Fitting a small helical binder to a mixed protein surface

How does a helix grip a surface that is partly greasy and partly polar? Burying nonpolar side chains is favourable, but polar groups that lose their water need new partners. This site poses both problems, with hydrophobic helix residues lying among acidic side chains and loops. It belongs to cytokinin riboside 5'-monophosphate phosphoribohydrolase from Breznakibacter xylanolyticus.

The target sequence: MSHMHSSTPTVCVFCASSTRVSAEYTHAAQTLANILVNNGFGIRYGGGSVGLMGAIADTVLSRGGLITGIIPEFMVEREWQHPLVTNMMVVKTMAERKKLLIEGVAAIVTLPGSTGTLEELIEVISLKKLGQIDTPIIIINTNGFFNPLLEMLRRMVDEQFMPASDLTLYTVIDHPEQIIDAMAMTSVMQNEN

The 63-residue starting minibinder: SLEEENEELKVELIKTFAQLQALKASGDDSEAAKRMKKELKEMAQILAKRIKENEEKMEAAAQ

Modelled complex:
């Protein structure tokens, strides 16, 4: 124990920058951030200042937590970066951004979002299917937002495009209050094999 | 309480796996890194076993 390295464990959060979504989505993002900070986790996110991204960052900063943004140059040129997140990594490509967002994190957590959020989620599911990562992937299904996606994934199994075991590559929870249990359970299950 | 202990153990388990993931991502293949990976895996197993044992005790007490 005394010889173990100590570092702040980090959770990657994928979410939207949309500003006009219902308060339920914003509240879930704030609750997630509070729980993670209260339990000693840092957050790694896309670096944005508005929408759910802003809600996450503002909440972490207000509680003195650790947050790191990974943002591409073109978004900085558009002044989309969060002005108060000082730990901001600027990258040249979206591929670099996605790699750095997930590298070495304790879990990947996805909140409701647009096509960019879905792209990020599907990529990490694919990487996990191919054995490139073994990181817990957790989907917070606020208001059933992801139900159409989950149905499509089940249809891929039903029509034989992938095995039923692929539905276990991710864990779905309805409320951010379940996040610690979901992260712990997923880590145990993955390491038993 | 066992419930409070388990909440702390779950967080510690998650942090232990996070340390293991960070070490894997570093690409450090030194003997020190290999020993640390083994120690982290062993710690995770101990934590997971303790959580399971405590859950069984809480289930037995609830009956």
């Amino acid at each position: 124990m005394s010889h173990m390295h100590s570092s702040t464990p980090t959770v990657c959060v994928f979410c939207a920058s949309s500003t006009r979504v219902s308060a339920e989505y914003t509240h879930a993002a704030q609750t997630l951030a509070n729980i993670l900070v209260n339990n000693g986790f840092g957050i790694r996110y896309g670096g944005g200042s508005v929408g759910l991204m802003g809600a996450i960052a503002d909440t972490v900063l207000s509680r003195g937590g650790l947050i790191t943004g990974i943002i591409p140059e073109f978004m900085v040129e558009r002044e989309w970066q969060h002005p108060l997140v000082t730990n901001m990594m600027v990258v040249k490509t979206m591929a670099e951004r996605k790699k750095l967002l997930i590298e070495g994190v304790a879990a990947i957590v996805t909140l409701p979002g647009s096509t960019g959020t879905l792209e990020e989620l599907i990529e990490v599911i694919s990487l996990k299917k191919l054995g490139q990562i073994d990181t817990p992937i957790i989907i917070i299904n606020t208001n059933g937002f992801f139900n159409p996606l989950l149905e499509m994934l089940r249809r891929m199994v039903d029509e034989q495009f992938m095995p039923a075991s692929d539905l276990t590559l991710y864990t779905v929870i309805d409320h951010p209050e379940q996040i610690i249990d979901a992260m712990a359970m997923t880590s145990v299950m993955q390491n038993e094999n | 309480s066992l419930e409070e202990e388990n909440e702390e153990l779950k967080v510690e388990l998650i942090k232990t796996f996070a340390q293991l993931q960070a070490l894997k991502a570093s690409g450090d293949d030194s003997e020190a890194a290999k020993r640390m990976k083994k120690e982290l895996k062993e710690m995770a197993q101990i934590l997971a076993k303790r959580i399971k044992e405590n859950e069984e005790k809480m289930e037995a007490a609830a009956q």

Nothing here is measured; all structures and effects on binding are model predictions. Each variant is compared with the parent sequence, the best design so far. Changes are always to the binder, in its first helix unless noted.

How is predicted binding affected by changing Ile14 to Asn and Phe17 to Tyr? Ile14 lies against the target's Phe41, Ile180, Met183 and Ala184, and Phe17 against its Ser187 and Asn191. Binding is predicted to suffer. The binder shifts position, with Asn14 hydrogen bonding to Asp181 and Tyr17 taking over much of isoleucine's patch. A polar amide probably suits that greasy spot poorly.

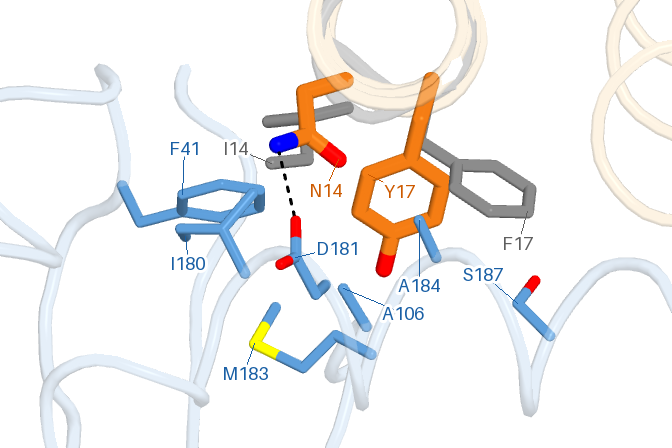
Ile14 to Asn and Phe17 to Tyr near target Phe41, Asp181 and Met183, with the old binder overlaid on the new pose (old side chains gray, new orange, target blue). Throughout, dashed lines are the polar contacts of just the one model drawn; some don't hold up in repeat predictions, and the text doesn't count them.

Is modelled binding diminished by Glu7 to Thr with Lys24 to Gln? Glu7 has no lasting contact, while Lys24 forms a salt bridge with the target's Asp134. No, it is enhanced, and this becomes the parent sequence. Thr7 grazes the target's Asn39, Gln24 gives up the bridge, and binder Lys10 settles against Asp181. Removing an acid near Asp181 may help, but neither change is tested alone.

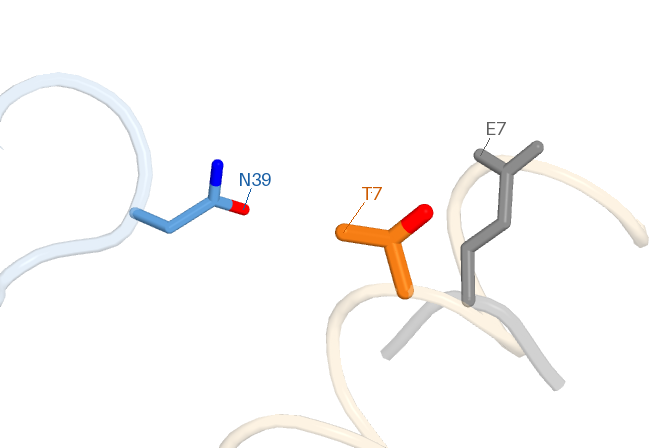
Glu7 to Thr beside target Asn39.

Should we expect Lys15 to Arg and Ala18 to Trp to boost binding? Lys15 touches the target's Pro9, and Ala18 its Ala106. Yes, a boost is predicted, and both changes carry forward. Arg15 stays on Pro9, while Trp18 spreads across Ser7, Thr8, Pro9 and Ala106 and hydrogen bonds to the backbone of Gly104. Binder Gln21 loses its packing against Asp134, but the broad indole ring plausibly more than compensates.

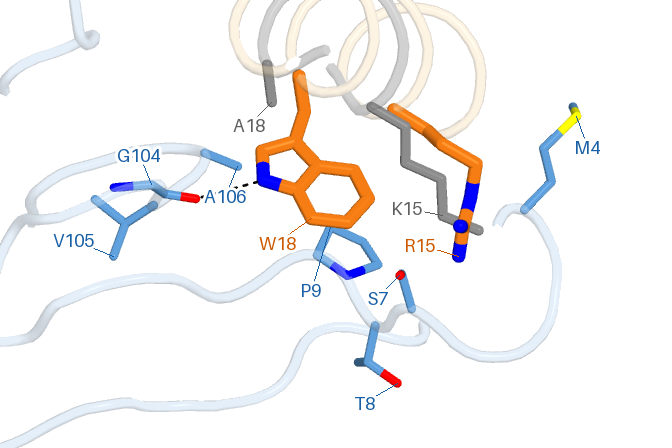
Lys15 to Arg and Ala18 to Trp near target Pro9, Gly104 and Ala106.

How does the computed favourability of binding respond to Ile14 to Leu and Phe17 to Leu? Ile14 now contacts the target's Phe41, Met183 and Ala184, and Phe17 its Ser187, Val188 and Asn191. It falls sharply. Leu14 keeps the same partners, but Leu17 retains only Ser187, and binder Val11 leaves Phe41. Leucine's different branching may disturb the fit.

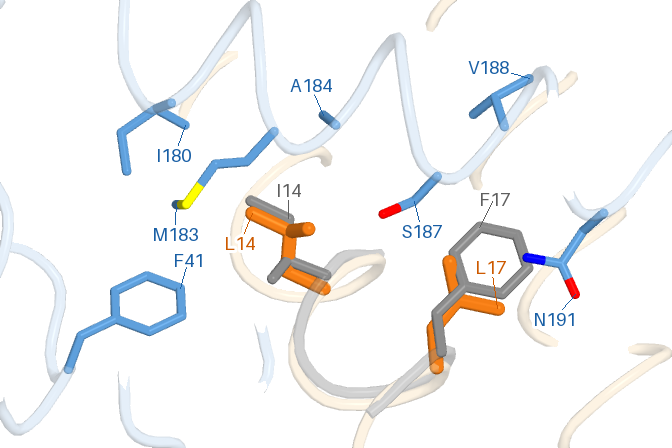
Ile14 to Leu and Phe17 to Leu near target Phe41, Met183 and Ser187.

Does a variant with Gln24 to Leu and Ala48 to Lys hold on more tightly? Gln24 has no regular partner, and Ala48, in the second helix, just brushes the target's Val188. Seemingly not; the predicted grip stays similar. Neither replacement finds a new partner, suggesting that both positions are peripheral, though binder Phe17 adds a contact with Pro136.

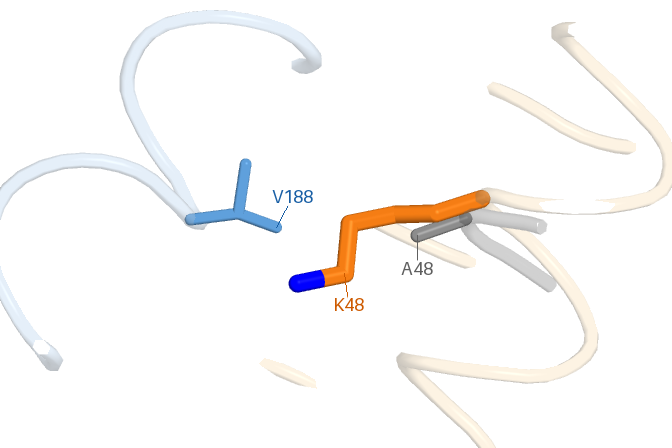
Ala48 to Lys beside target Val188.

Would one anticipate weaker predicted binding from Ile14 to Val and Gln21 to Lys? Ile14 occupies the Phe41 patch, while Gln21 skims the target's Val105, Asp134 and Thr135. No, comparable binding is expected. Valine, branched at the beta carbon like isoleucine, keeps the same contacts. Lys21 forms a salt bridge with Asp134 and a hydrogen bond to Asn191 for no net gain, perhaps because water competes for these groups.

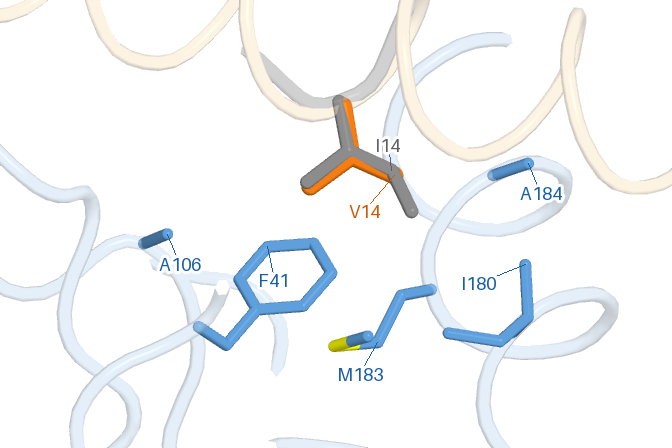
Ile14 to Val near target Phe41, Met183 and Ala184.

What do Phe17 to Ala and Gln21 to Asn do to predicted binding? Phe17 covers the target's Ser187, Val188 and Asn191, and Gln21 lies lightly by its Asp134. Very little. Ala17 touches only Ser187, Asn21 grazes Asp134 and Gln190, and binder Leu13 picks up Ala184. The ring appears dispensable here.

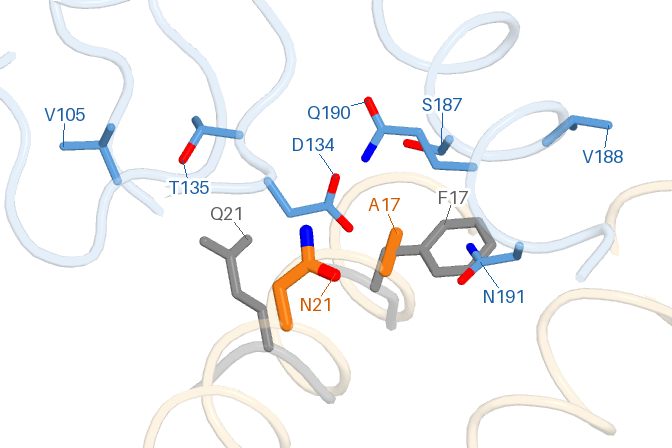
Phe17 to Ala and Gln21 to Asn near target Asp134, Ser187 and Asn191.

Is computed binding diminished by Val11 to Trp with Phe17 to Val? Val11 nestles among the target's Asn39, Phe41 and Ile180, and Phe17 spans Ser187 to Asn191. Yes, greatly. Trp11 adds Ile35 and a hydrogen bond to Asn39, but binder Lys10 slips from Asp181 toward Ile180, and Val17 keeps only Ser187. The indole may crowd the interface, and valine is a poor helix former.

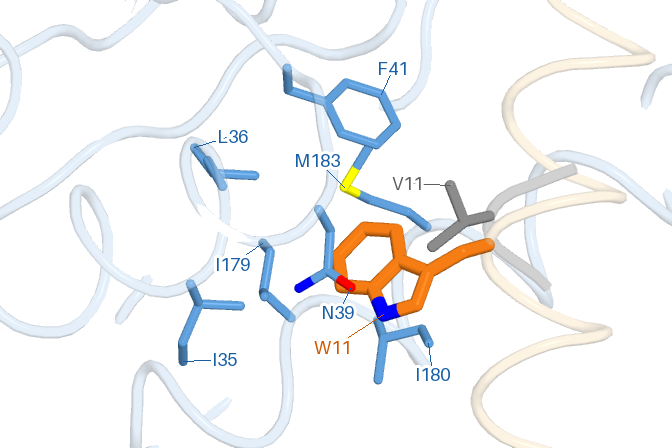
Val11 to Trp among target Ile35, Asn39, Phe41 and Ile180.

Should we expect a boost from Phe17 to Ile and Trp18 to Leu? Phe17 rests on the target helix bearing Val188, and Trp18 links the Pro9 and Gly104 loops. No, expect a decline. Ile17 loses Val188, while Leu18 keeps only Pro9 and Ala106. Leucine's smaller footprint and inability to hydrogen bond to Gly104 are likely costs.

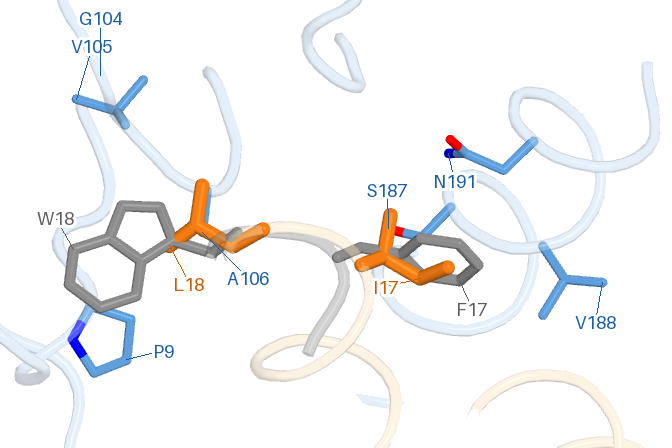
Phe17 to Ile and Trp18 to Leu near target Pro9, Ala106 and Ser187.

How is the modelled favourability of binding affected by Arg15 to Trp and Phe17 to Thr? Arg15 leans on the target's Pro9, and Phe17 on Ser187, Val188 and Asn191. It goes down. Trp15 still meets only Pro9, while Thr17 keeps Ser187 and hydrogen bonds to Asn191. The contacts offer no clear explanation.

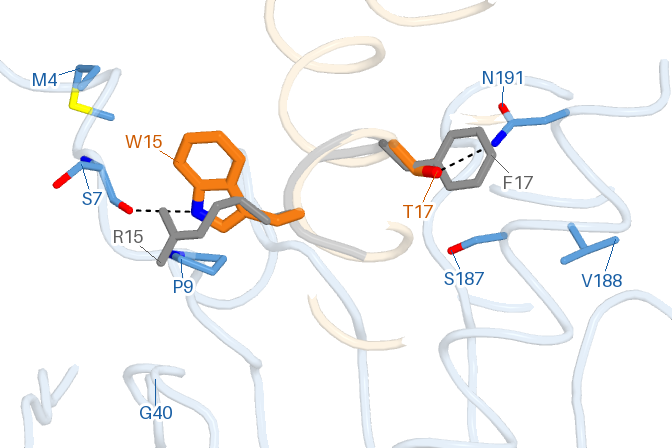
Arg15 to Trp and Phe17 to Thr near target Pro9, Ser187 and Asn191.

Do Asn6 to Gln and Trp18 to Asn tighten the hold? Binder Asn6 has no consistent contact, whereas Trp18 covers the target's Ser7 to Pro9 and Ala106, and bonds to Gly104. Seemingly not; the predicted grip loosens. Gln6 stays uninvolved. Asn18 preserves the hydrogen bond and Ala106 but loses the rest, so that bond alone appears insufficient.

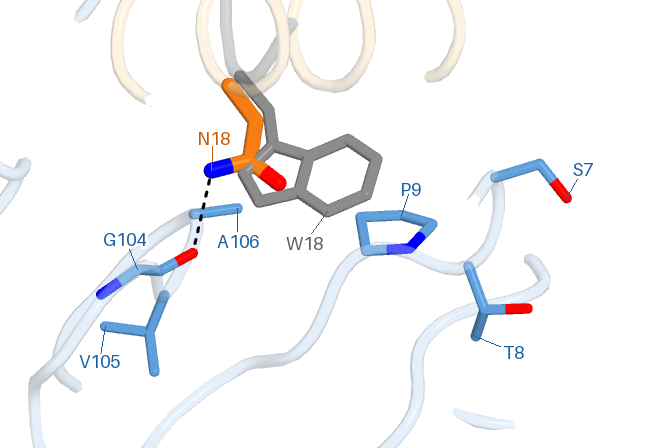
Trp18 to Asn near target Pro9, Gly104 and Ala106.

Would one anticipate poorer modelled binding with Lys10 to His and Gln21 to Lys? Lys10 lies along the target's Ala184 and forms a salt bridge with Asp181, while Gln21 only brushes Asp134 and nearby residues. Yes, weaker binding is predicted. Lys21 again pairs with Asp134, but the shorter, mostly neutral His10 loses the Asp181 bridge. Since Lys21 was tolerated earlier, that loss is the likelier cause.

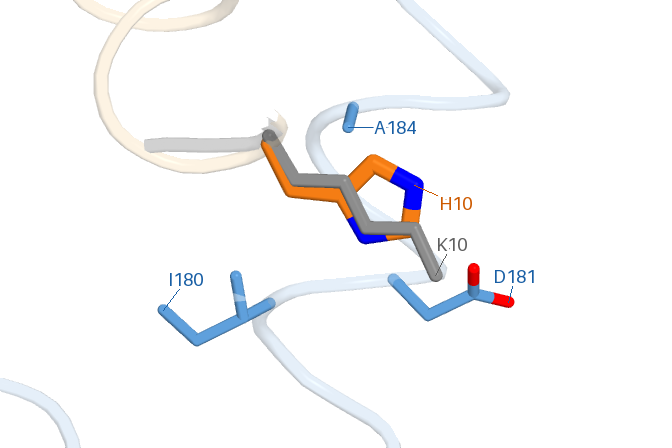
Lys10 to His beside target Asp181 and Ala184.

How does predicted binding fare with Val11 to Met and Ile14 to Leu? Both original residues contact the target's Phe41. Very badly, and the model cannot place the binder reliably. This is another large drop involving Leu14, hinting that shape matters as well as greasiness, though Met11 may share the blame.

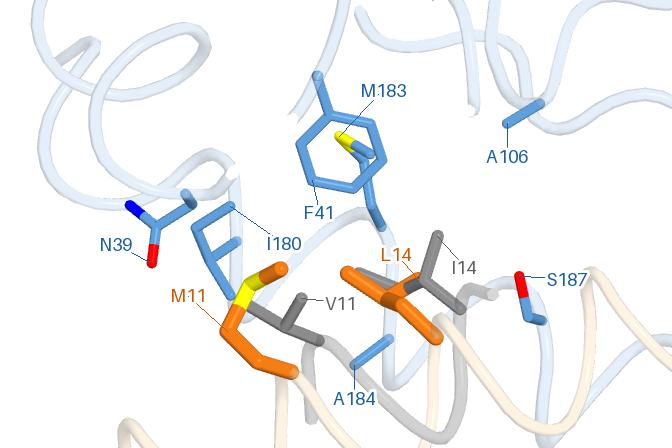
Val11 to Met and Ile14 to Leu near target Asn39, Phe41 and Met183.

Is modelled binding diminished by Thr7 to Asn with Gln19 to Met? Thr7 grazes the target's Asn39 and Ile180, and Gln19 has no stable partner. No, it is essentially undiminished. Asn7 hydrogen bonds to Asn39 and Met19 stays unengaged. Binder Glu55 comes close to the like-charged Asp181, possibly offsetting any gain.

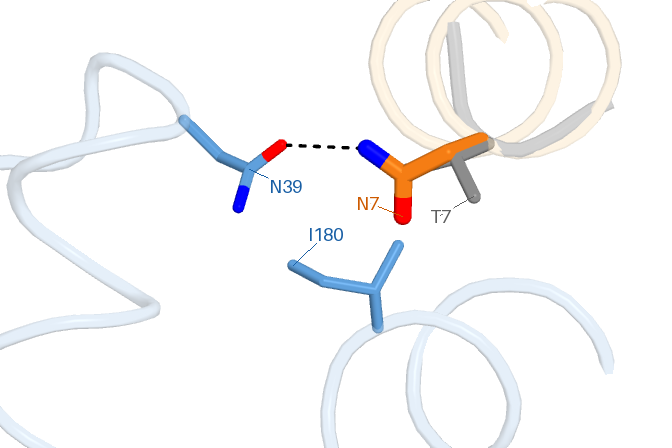
Thr7 to Asn near target Asn39 and Ile180.

Should we expect Trp18 to Phe and Gln21 to Ser to improve binding? Trp18 bridges the target's Pro9 and Gly104 loops, with Gln21 loosely beside Asp134. No, a decline is predicted. Ser21 falls out of contact. Phe18 covers Thr8, Pro9, Val105 and Ala106 but loses Ser7 and the Gly104 hydrogen bond, so an aromatic ring alone also seems insufficient.

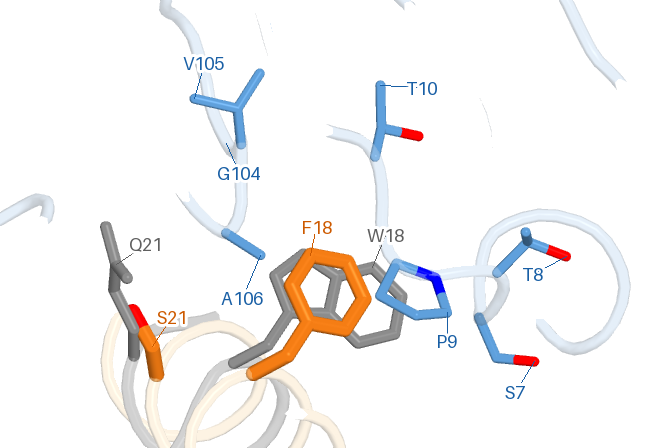
Trp18 to Phe and Gln21 to Ser, with target Pro9, Gly104 and Ala106.

What happens to the computed favourability of binding with Arg15 to Val and Phe17 to Tyr? Arg15 contacts the target's Pro9, and Phe17 its Ser187, Val188 and Asn191. It is about unchanged. Both replacements keep those partners, so position 15 apparently needs no charge. Tolerance of Tyr17 also points to Asn14 as the first variant's problem.

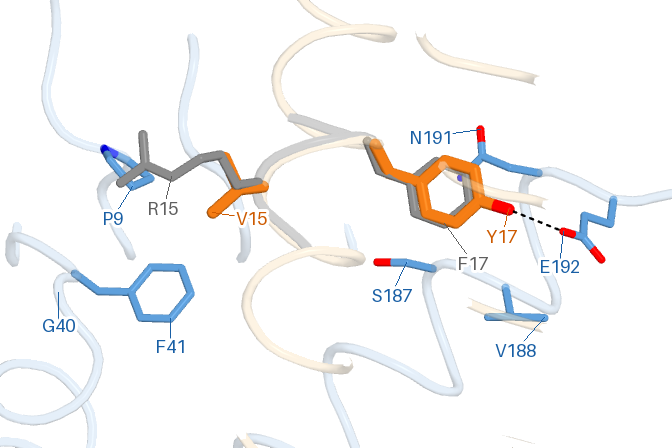
Arg15 to Val and Phe17 to Tyr near target Pro9, Ser187 and Val188.

Does a variant with Ile14 to Thr and Gln21 to Met grip more tightly? Ile14 sits on the target's Phe41, Met183 and Ala184, and Gln21 at the margin near Asp134. Seemingly not; the predicted grip loosens drastically, leaving no dependable binding position. Threonine resembles the tolerated valine in shape, so its hydroxyl is probably unwelcome on this nonpolar patch.

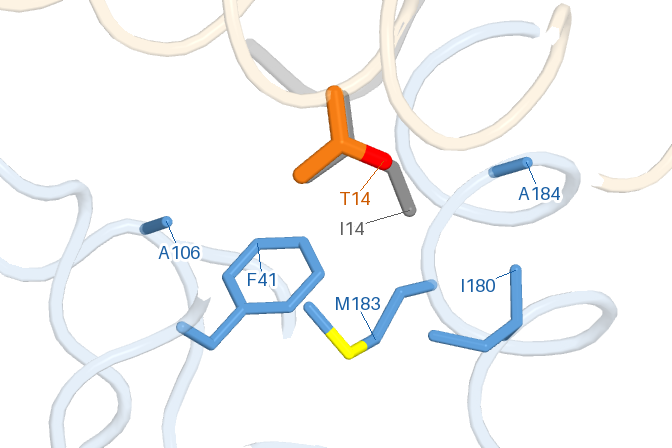
Ile14 to Thr near target Phe41, Met183 and Ala184, with the variant overlaid on the parent's pose.

Would one anticipate weaker computed binding from Ile14 to Trp and Gln21 to Asn? Ile14 fits against the target's Phe41 and Met183, while Gln21 makes only glancing contacts. Yes, far weaker binding is predicted, and the binder's placement is again uncertain. Asn21 was tolerated before, so the indole is probably too large for this spot.

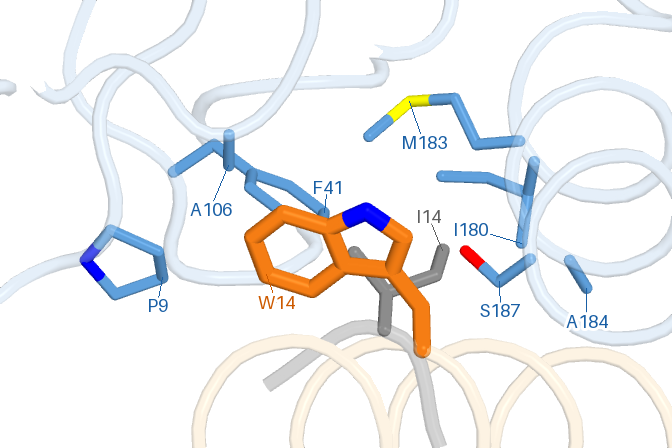
Ile14 to Trp near target Phe41, Met183 and Ala184.

The best design therefore carries Glu7 to Thr, Lys15 to Arg, Ala18 to Trp and Lys24 to Gln. It is predicted to bind far better than the start, through a confidently modelled interface.

Its sequence: SLEEENTELKVELIRTFWQLQALQASGDDSEAAKRMKKELKEMAQILAKRIKENEEKMEAAAQ

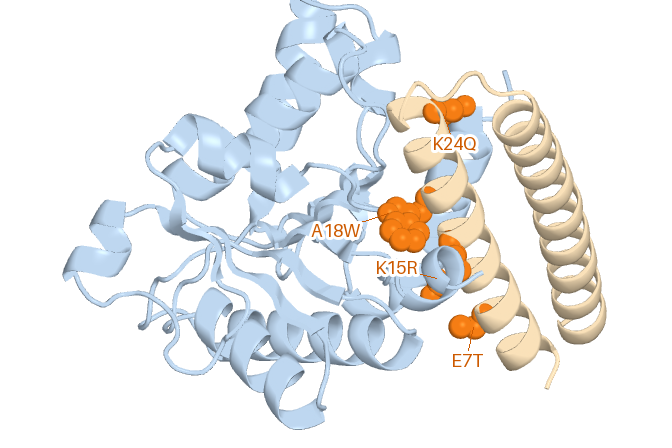
The final complex, with the target pale blue, the binder pale orange and the changed side chains as orange spheres.

For this target, the predictions favor an interface carried by the binder's first helix. Position 14 wants a compact, nonpolar, beta-branched residue, Ile or Val, against the target's Phe41, Met183 and Ala184; variants with leucine, tryptophan or polar residues there all fare worse. Val11 beside it is best left small. Position 18 favors tryptophan, which both covers the Pro9 loop and hydrogen bonds to Gly104, and position 10 favors lysine paired with Asp181.

Position 17 accepts Phe, Tyr or Ala, while Leu, Val, Ile and Thr appear only in poorer variants. Position 15 accepts Arg or Val against Pro9, with Trp more doubtful. Because changes come in pairs, all these assignments are inferences. The predictions give little reason to chase polar contacts at the rim, and they argue against disturbing the close fit around Phe41.